The binder covers a mostly helical face of the flagellar protein FliS from a Planctomycetaceae bacterium, where leucines lie among charged and small polar side chains. All structures and binding effects described here come from computation, and none has been measured.

Target sequence: MSGLSAYQQVSTRQLTRIDLLVALYDTTLRSLKRGATLLIQSADEEFQQERLKATRLLLGLLSGIDPEYDEIAKNTYRLVIFALDQISEHSPRHWESAHEVISQLREGFHAIRAEANRLQATGEIPDIQAESNISLSVG

Starting binder, a 64-residue minibinder with three helices: MKSLSAKELLKRYKEIRKKKKKSPEEIEKAFAEIIKDLAEDEEDPEVKELLYELYEAYKERISN

Predicted complex (target, then binder):
Amino acid sequence: MSGLSAYQQVSTRQLTRIDLLVALYDTTLRSLKRGATLLIQSADEEFQQERLKATRLLLGLLSGIDPEYDEIAKNTYRLVIFALDQISEHSPRHWESAHEVISQLREGFHAIRAEANRLQATGEIPDIQAESNISLSVG
Amino acid sequence: MKSLSAKELLKRYKEIRKKKKKSPEEIEKAFAEIIKDLAEDEEDPEVKELLYELYEAYKERISN
């Protein structure tokens, strides 16, 4: 019983942080797509509000990345910076570029999450620091 | 926060990271305060709640 409880406590805390990151990525992607659509529709007031939302979401993602941690974290940091720069443009093409970059980061995170879940199912507990280094580099 | 200030917000994030002599706790606290400010400014309730959840995650880490 105590071994199962300890396993559940560790898994719940890890999954909560992973679930939050997934929610941040998914919400960001929806906002990036909506912003490009609003630009195509020439809905300027709604677009400016969406740009503020997307900027806040991207900064939320950026806050979890330490670019000095390793090379993967550095590249992830640079890609989020690139996305921030792209949405500063009043251009659907730039917003679509930001969406593509963030989508690629999200897909990489899902691959890491699937591997972590597989290791937990086999009774191995993944190194949380290694998972954070690849996906979040969260301090 | 305004979309025109995205470069300013990014500058603040980079300044926090540049202070390498700060403890990890001090760095996390600085980011937590920025995230809280972003959440308070956000009008979309789903995004506002998500940013507050991120803030709480930072706060829990600092307390431990």

Each candidate carries substitutions in the binder and is compared with the baseline, the best design up to that point.

Will E28L/E42Q/E53S let the binder engage the target more strongly?

Result: No, far less strongly, by prediction, and no reliable bound structure emerges. Binder Glu42, in the loop between helices 2 and 3, forms a salt bridge with target Arg56, which neutral glutamine cannot keep. Binder Glu28 and Glu53 only graze the target, so the lost charge pair is the leading suspect.

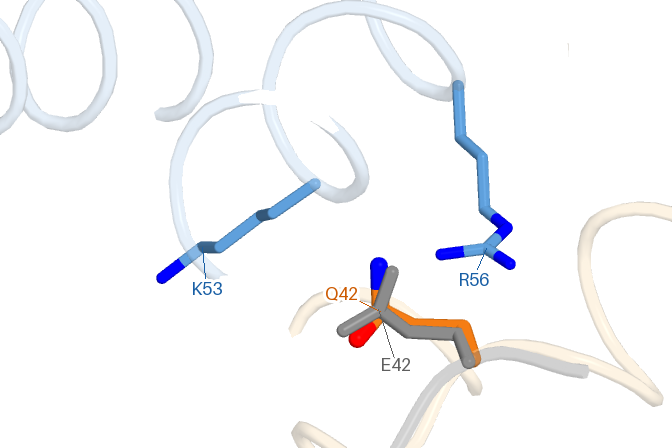
E42Q beside target Lys53 and Arg56, with the old side chain gray, the new one orange and target residues blue. Here and below, any dashes link polar atoms that lie close in one sampled model; only those that persist from model to model count as bonds in the text.

Can you tell whether L38M/E53Q compromises binding?

Result: It doesn't; it strengthens predicted binding and becomes the baseline. In helix 2, Met38 keeps leucine's contacts with target Arg56 and Leu59. In helix 3, Gln53 settles against target Leu20, perhaps because an uncharged side chain suits that nonpolar neighbor. The pose also shifts: binder Tyr13 moves its hydrogen bond from the backbone of target Leu59 to that of Leu62, and binder Arg17 and Ile35 lose some packing. Neither substitution can be credited alone.

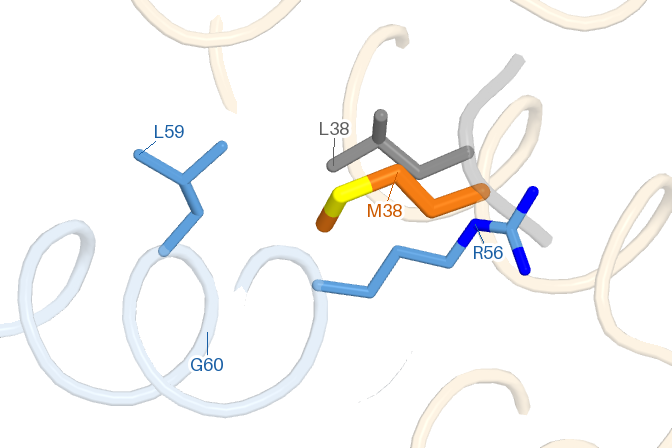
L38M with target Arg56, Leu59 and Gly60.

Is L9D/Y58E/E60I a gain-of-affinity combination?

Result: No, predicted affinity is about unchanged, and the baseline stays. Binder Asp9 gives up leucine's packing against target Leu59. In helix 3, Glu58 trades tyrosine's hydrogen bonds to target Ser63 and Gly64 for a salt bridge with target Arg17, while Ile60 gains contact with target Arg13. The gains and losses may cancel.

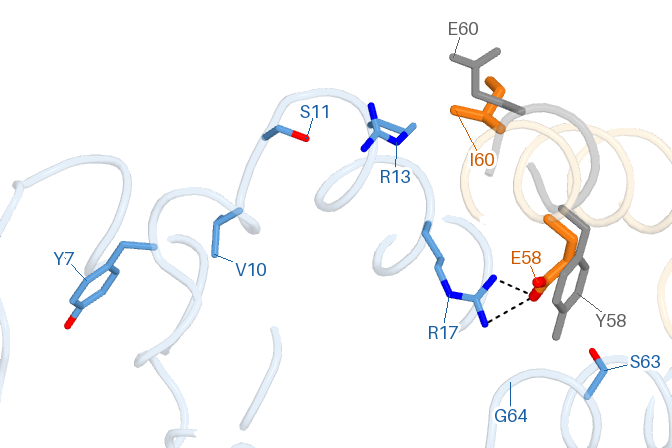
Y58E/E60I near target Arg13, Arg17, Ser63 and Gly64.

Will R17I/V47L/E56L tighten the binder's hold?

Result: No, the modelled hold is much weaker, and the binder's placement is uncertain. Arg17, in binder helix 1, hydrogen-bonds to the backbone of target Ile65, which an isoleucine side chain cannot do. Binder Val47 nestles against target Lys53 and Leu57, where leucine may be too long. Binder Glu56 has no lasting contact to lose.

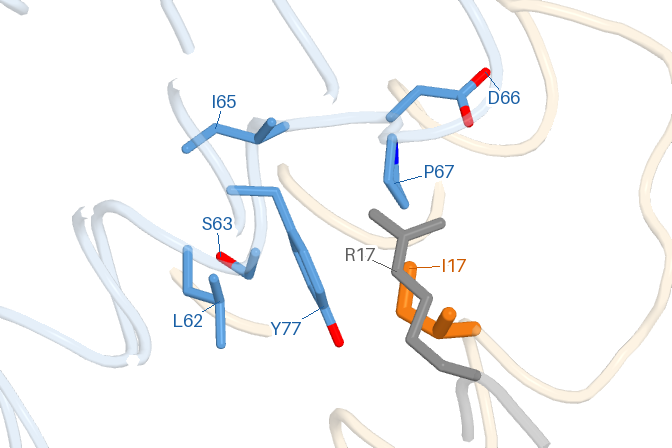
R17I near target Ile65, Asp66 and Pro67.

Does E42Y/L51W compromise binding?

Result: Yes, predicted binding is badly compromised, with no dependable complex. Binder Glu42 and Leu51 both lie against target Arg56. Tyrosine removes the charge that pairs with it, and two large rings may crowd the site.

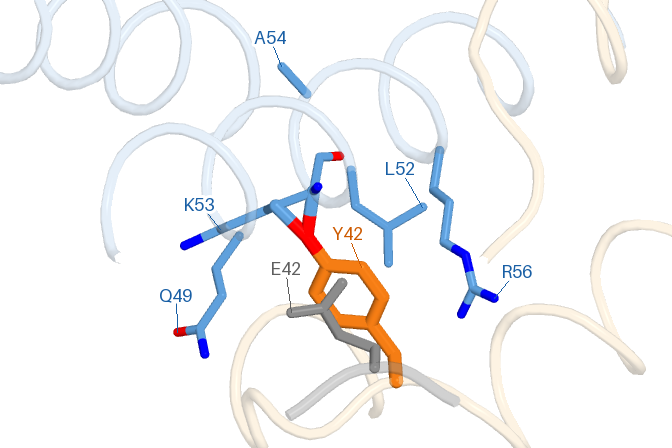
E42Y beside target Lys53 and Arg56.

Does E42L/V47L/E56K bring a gain in affinity?

Result: No, it sharply reduces computed affinity and leaves the pose unresolved. Binder Leu42 cannot form the salt bridge to target Arg56, and Leu47 enlarges the side chain beside target Leu57. Swapping two acids for a neutral residue and a base may also disfavor this positively charged patch.

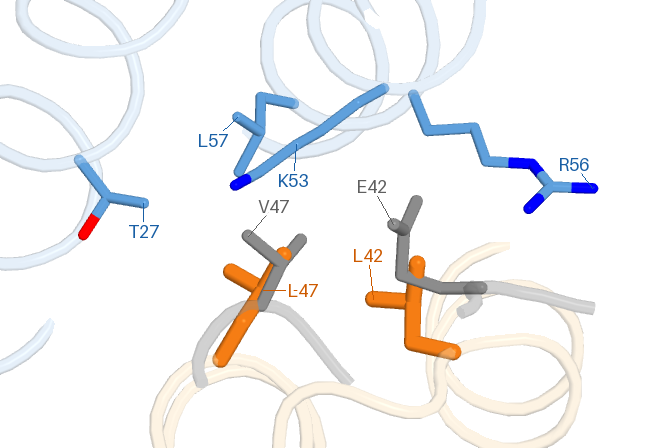
E42L/V47L with target Lys53, Arg56 and Leu57.

Will E43Y/L50D/L54F let the binder engage more strongly?

Result: No, much weaker engagement is expected, and no clear binding mode appears. In binder helix 3, Leu50 rests on target Ala23, Leu24 and Thr27, and Leu54 on Leu20, Leu24 and Gly60. Aspartate would be costly to bury in this largely nonpolar patch, and phenylalanine may not fit. Binder Glu43 is peripheral.

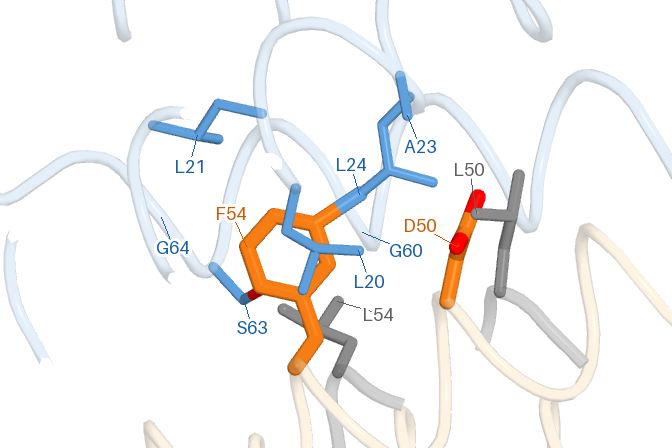
L50D/L54F among target Leu20, Ala23, Leu24 and Gly60.

Would you say E28D/V47E/L54K compromises binding?

Result: Yes, severely, according to the prediction, which finds no trustworthy pose. Binder Val47 and Leu54 both contact target leucines, and charges there would probably lose contact with water for little return. Binder Glu28 only brushes the target's C-terminus.

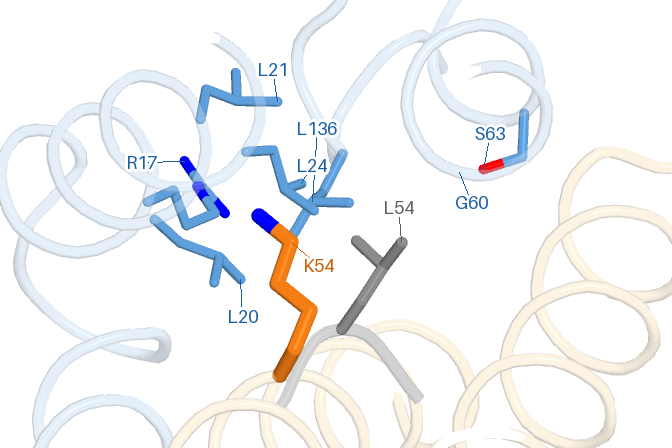
L54K, laid onto the baseline's pose, near target Leu20, Leu24 and Gly60.

Is E28I/Y58T/E60W a gain-of-affinity combination?

Result: No, predicted affinity falls steeply, and the complex is poorly defined. Threonine is probably too short to reproduce binder Tyr58's bonds to target Ser63 and Gly64. Yet the candidate with Glu58 gave up those bonds without overall cost, so bulky Trp60 or Ile28, at positions with little prior contact, may share the blame.

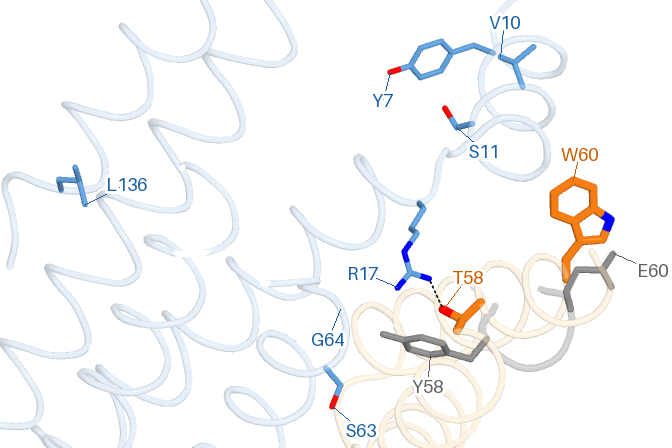
Y58T/E60W near target Arg17, Ser63 and Gly64.

Will L9V/L54I/R61I give a stronger grip on the target?

Result: No, the computed grip is far weaker, with no settled arrangement. Binder Leu9 contacts target Leu59, Leu54 meets target Leu20, Leu24 and Gly60, and Arg61 skims the target's tail. All three replacements branch close to the backbone, which may spoil the fit and suits a helix less well.

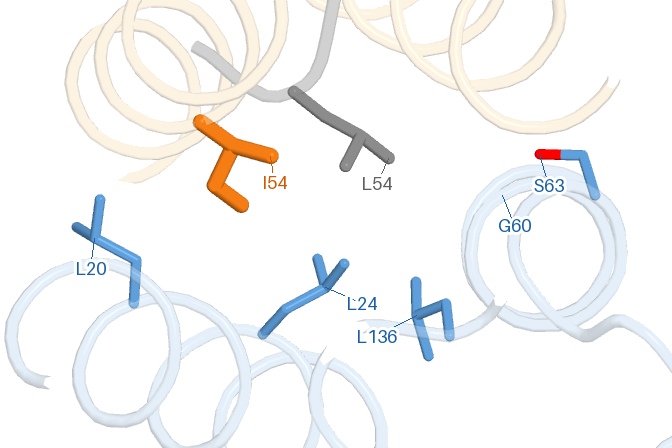
L54I with target Leu20, Leu24 and Gly60.

Does D41S/E42A/A57L compromise binding?

Result: Yes, predicted binding suffers greatly, even though new contacts form. Binder Ser41 hydrogen-bonds to target Arg56, Leu57 reaches target Arg17 and Leu20, and binder Arg17 pairs with target Asp66. However, binder Ala42 loses the salt bridge to Arg56 and the contact with target Lys53, which suggests that the additions cannot replace that glutamate.

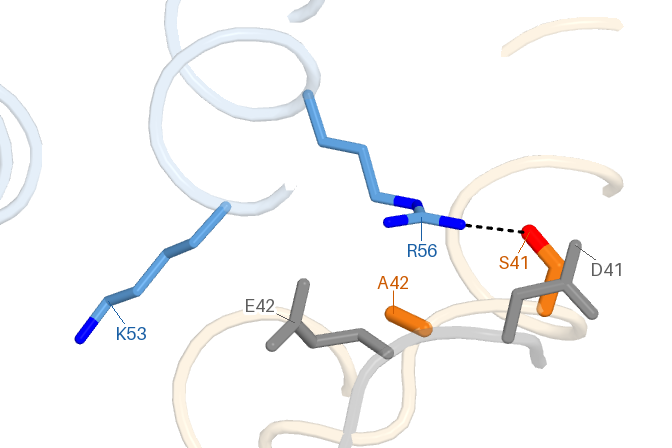
D41S/E42A beside target Lys53 and Arg56.

Does A6L/D44Y/Y55L raise affinity?

Result: No, it greatly reduces modelled affinity, and the binder finds no convincing position. Tyrosine removes the salt bridge from binder loop residue Asp44 to target Lys53. In helix 1, leucine may be too bulky where Ala6 meets target Thr55. Binder Tyr55 makes no persistent target contact.

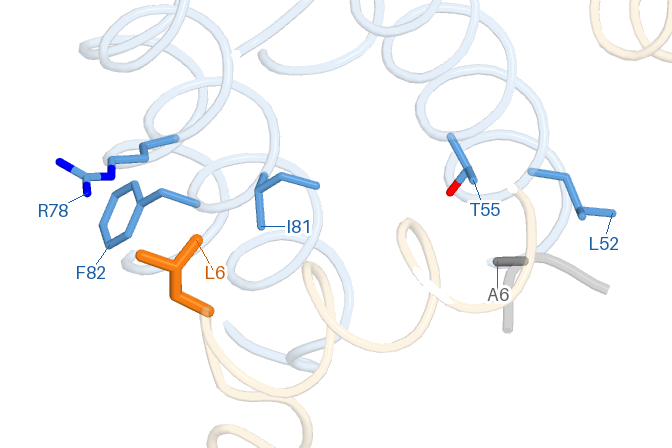
A6L, laid onto the baseline's pose, near target Leu52, Thr55 and Ile81.

Will F31L/V47W/R61M let the binder engage more strongly?

Result: No, far less strongly, as computed, and the docking is unreliable. Tryptophan probably overfills binder Val47's space beside target Lys53 and Leu57. Leucine also shrinks binder Phe31, which touches target Ser63, while methionine replaces the lightly engaged Arg61.

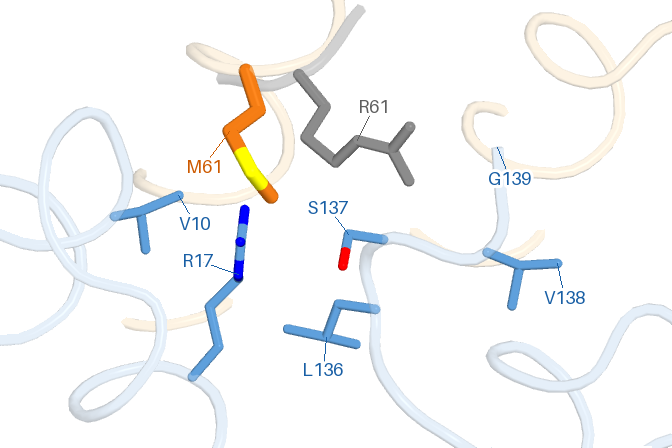
R61M, laid onto the baseline's pose, near target Arg17, Leu136 and Val138.

Can you tell whether A6P/L10I/E43D compromises binding?

Result: It doesn't; it greatly strengthens predicted binding and becomes the baseline. Binder Pro6 extends alanine's contact with target Thr55 to Arg51 and Leu52, and proline is generally well tolerated at the start of a helix. Binder Ile10 fits against target Thr55 and Leu84, where leucine made only glancing contacts. Binder Asp43 has no stable partner, and Leu9 loses its packing with target Leu59. A snugger start to helix 1 is the likely explanation, though no substitution is tested alone.

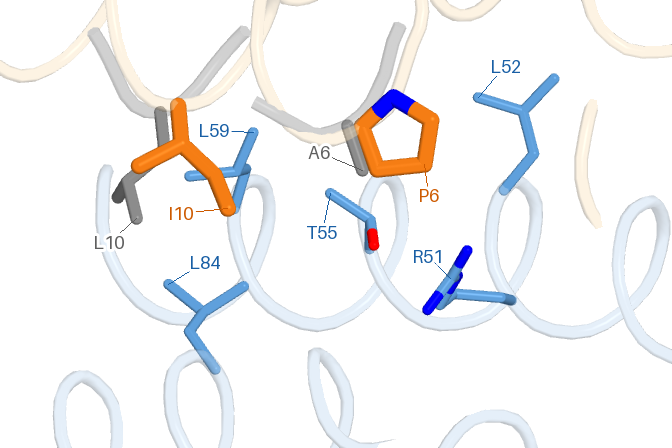
A6P/L10I with target Arg51, Leu52, Thr55 and Leu84.

Is S3H/E42V/D44E a gain-of-affinity combination?

Result: No, expected affinity drops sharply, and no credible pose remains. Binder Val42 cannot pair with target Arg56. Glu44 keeps its charge, but its extra length may misalign the bridge to target Lys53. His3 adds bulk where binder Ser3 lightly meets target Leu52 and Arg56.

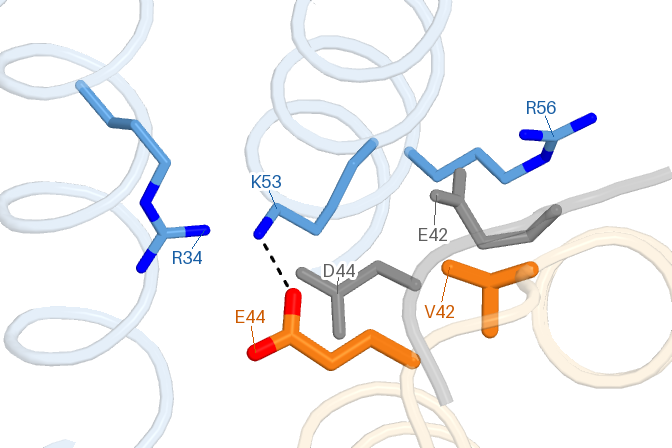
E42V/D44E near target Arg34, Lys53 and Arg56.

Will L4A/F31L/Y58K strengthen the binder's hold?

Result: Yes, the predicted hold is stronger, and this candidate becomes the baseline. Binder Lys58 keeps tyrosine's packing against target Ser63 and the hydrogen bond to its backbone, but drops the other bonds. Binder Leu31 draws back from Ser63 as Ile35 regains contact with it, and Ala4, like leucine, only grazes target Leu52. These contacts do not explain the gain. They do accompany a tolerated F31L, which points to V47W or R61M for the earlier loss.

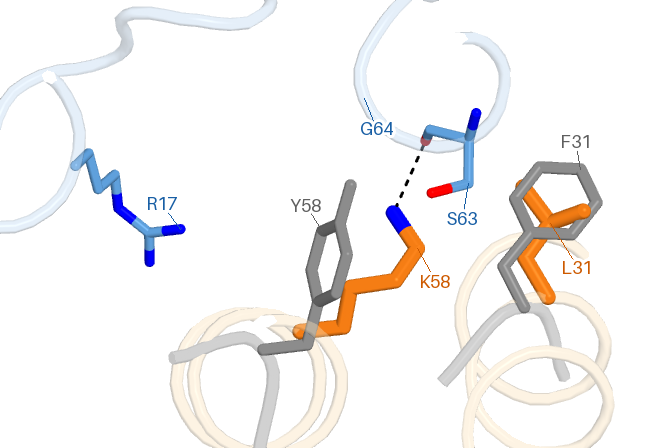
F31L/Y58K with target Arg17, Ser63 and Gly64.

Does Y13N/D41E compromise binding?

Result: Yes, predicted binding is compromised. Tyr13, in binder helix 1, spans target Leu59, Leu62, Ser63 and Tyr77 and hydrogen-bonds to the Leu62 backbone; the smaller asparagine reaches only Leu59. Binder Arg17 takes over the Leu62 bond and Tyr77 contact, and Glu41 gains a salt bridge with target Arg56, but these apparently cannot make up for the ring.

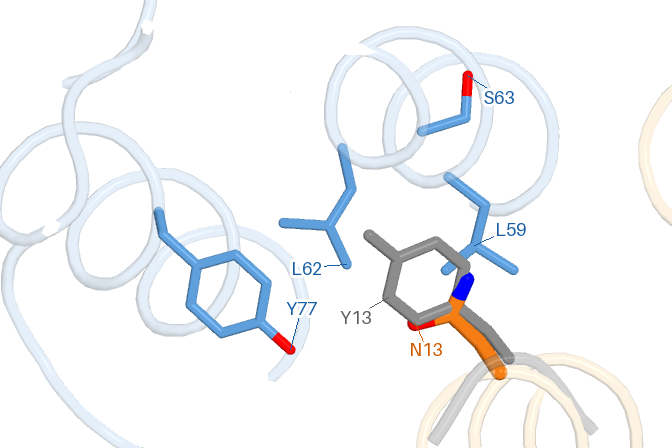
Y13N among target Leu59, Leu62, Ser63 and Tyr77.

Does S5T/I35V/D41E improve affinity?

Result: No, computed affinity is essentially unchanged, and the baseline stays. Binder Glu41 again bridges to target Arg56. The shorter Val35 retreats from target Ser63, which gains packing from binder Leu31 and loses it from Lys58. Binder Thr5 remains marginal. Since D41E brings no overall loss here, Y13N is the likelier cause of the previous decline.

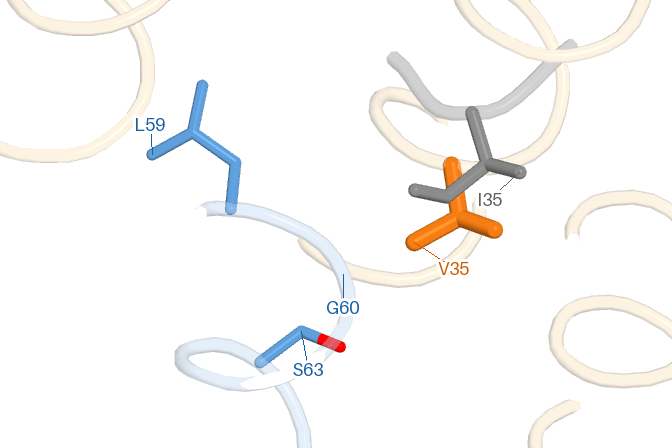
I35V near target Leu59, Gly60 and Ser63.

The best design carries L38M/E53Q, A6P/L10I/E43D and L4A/F31L/Y58K. It is predicted to bind far better than the starting binder, with a confidently modelled interface.

Final sequence: MKSASPKELIKRYKEIRKKKKKSPEEIEKALAEIIKDMAEDEDDPEVKELLYQLYEAKKERISN

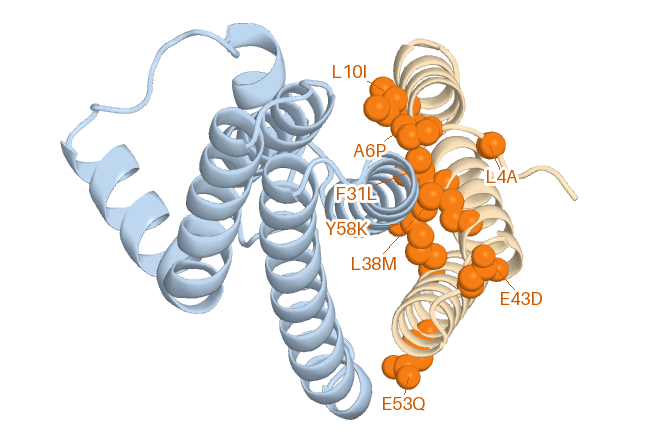
The final complex, with the target pale blue, the binder pale orange and side chains that differ from the start as orange spheres.

Because substitutions come in groups, each preference is an inference. The predictions favor acids in the binder's loop, with Glu42 facing target Arg56 and Asp44 facing Lys53. They also favor aliphatic side chains in helix 3: Val47 against target Leu57, Leu50 against Ala23, Leu24 and Thr27, and Leu54 over Gly60. Every candidate that alters one of these five positions fares far worse.

In helix 1, they favor compact Pro6 and Ile10 around target Thr55, aromatic Tyr13 across Leu59, Leu62 and Tyr77, and Arg17 bonding to the Ile65 backbone. Binder Met38 suits target Leu59, neutral Gln53 suits target Leu20, and position 58 accepts a long polar side chain near target Ser63. At the edges, binder Glu46 and Glu60 pair with target Arg30 and Arg13.

The predictions argue against removing the loop's acids, putting charge or bulk into helix 3's nonpolar contacts, and shrinking binder Tyr13. They also show that an added hydrogen bond or salt bridge need not make a better design.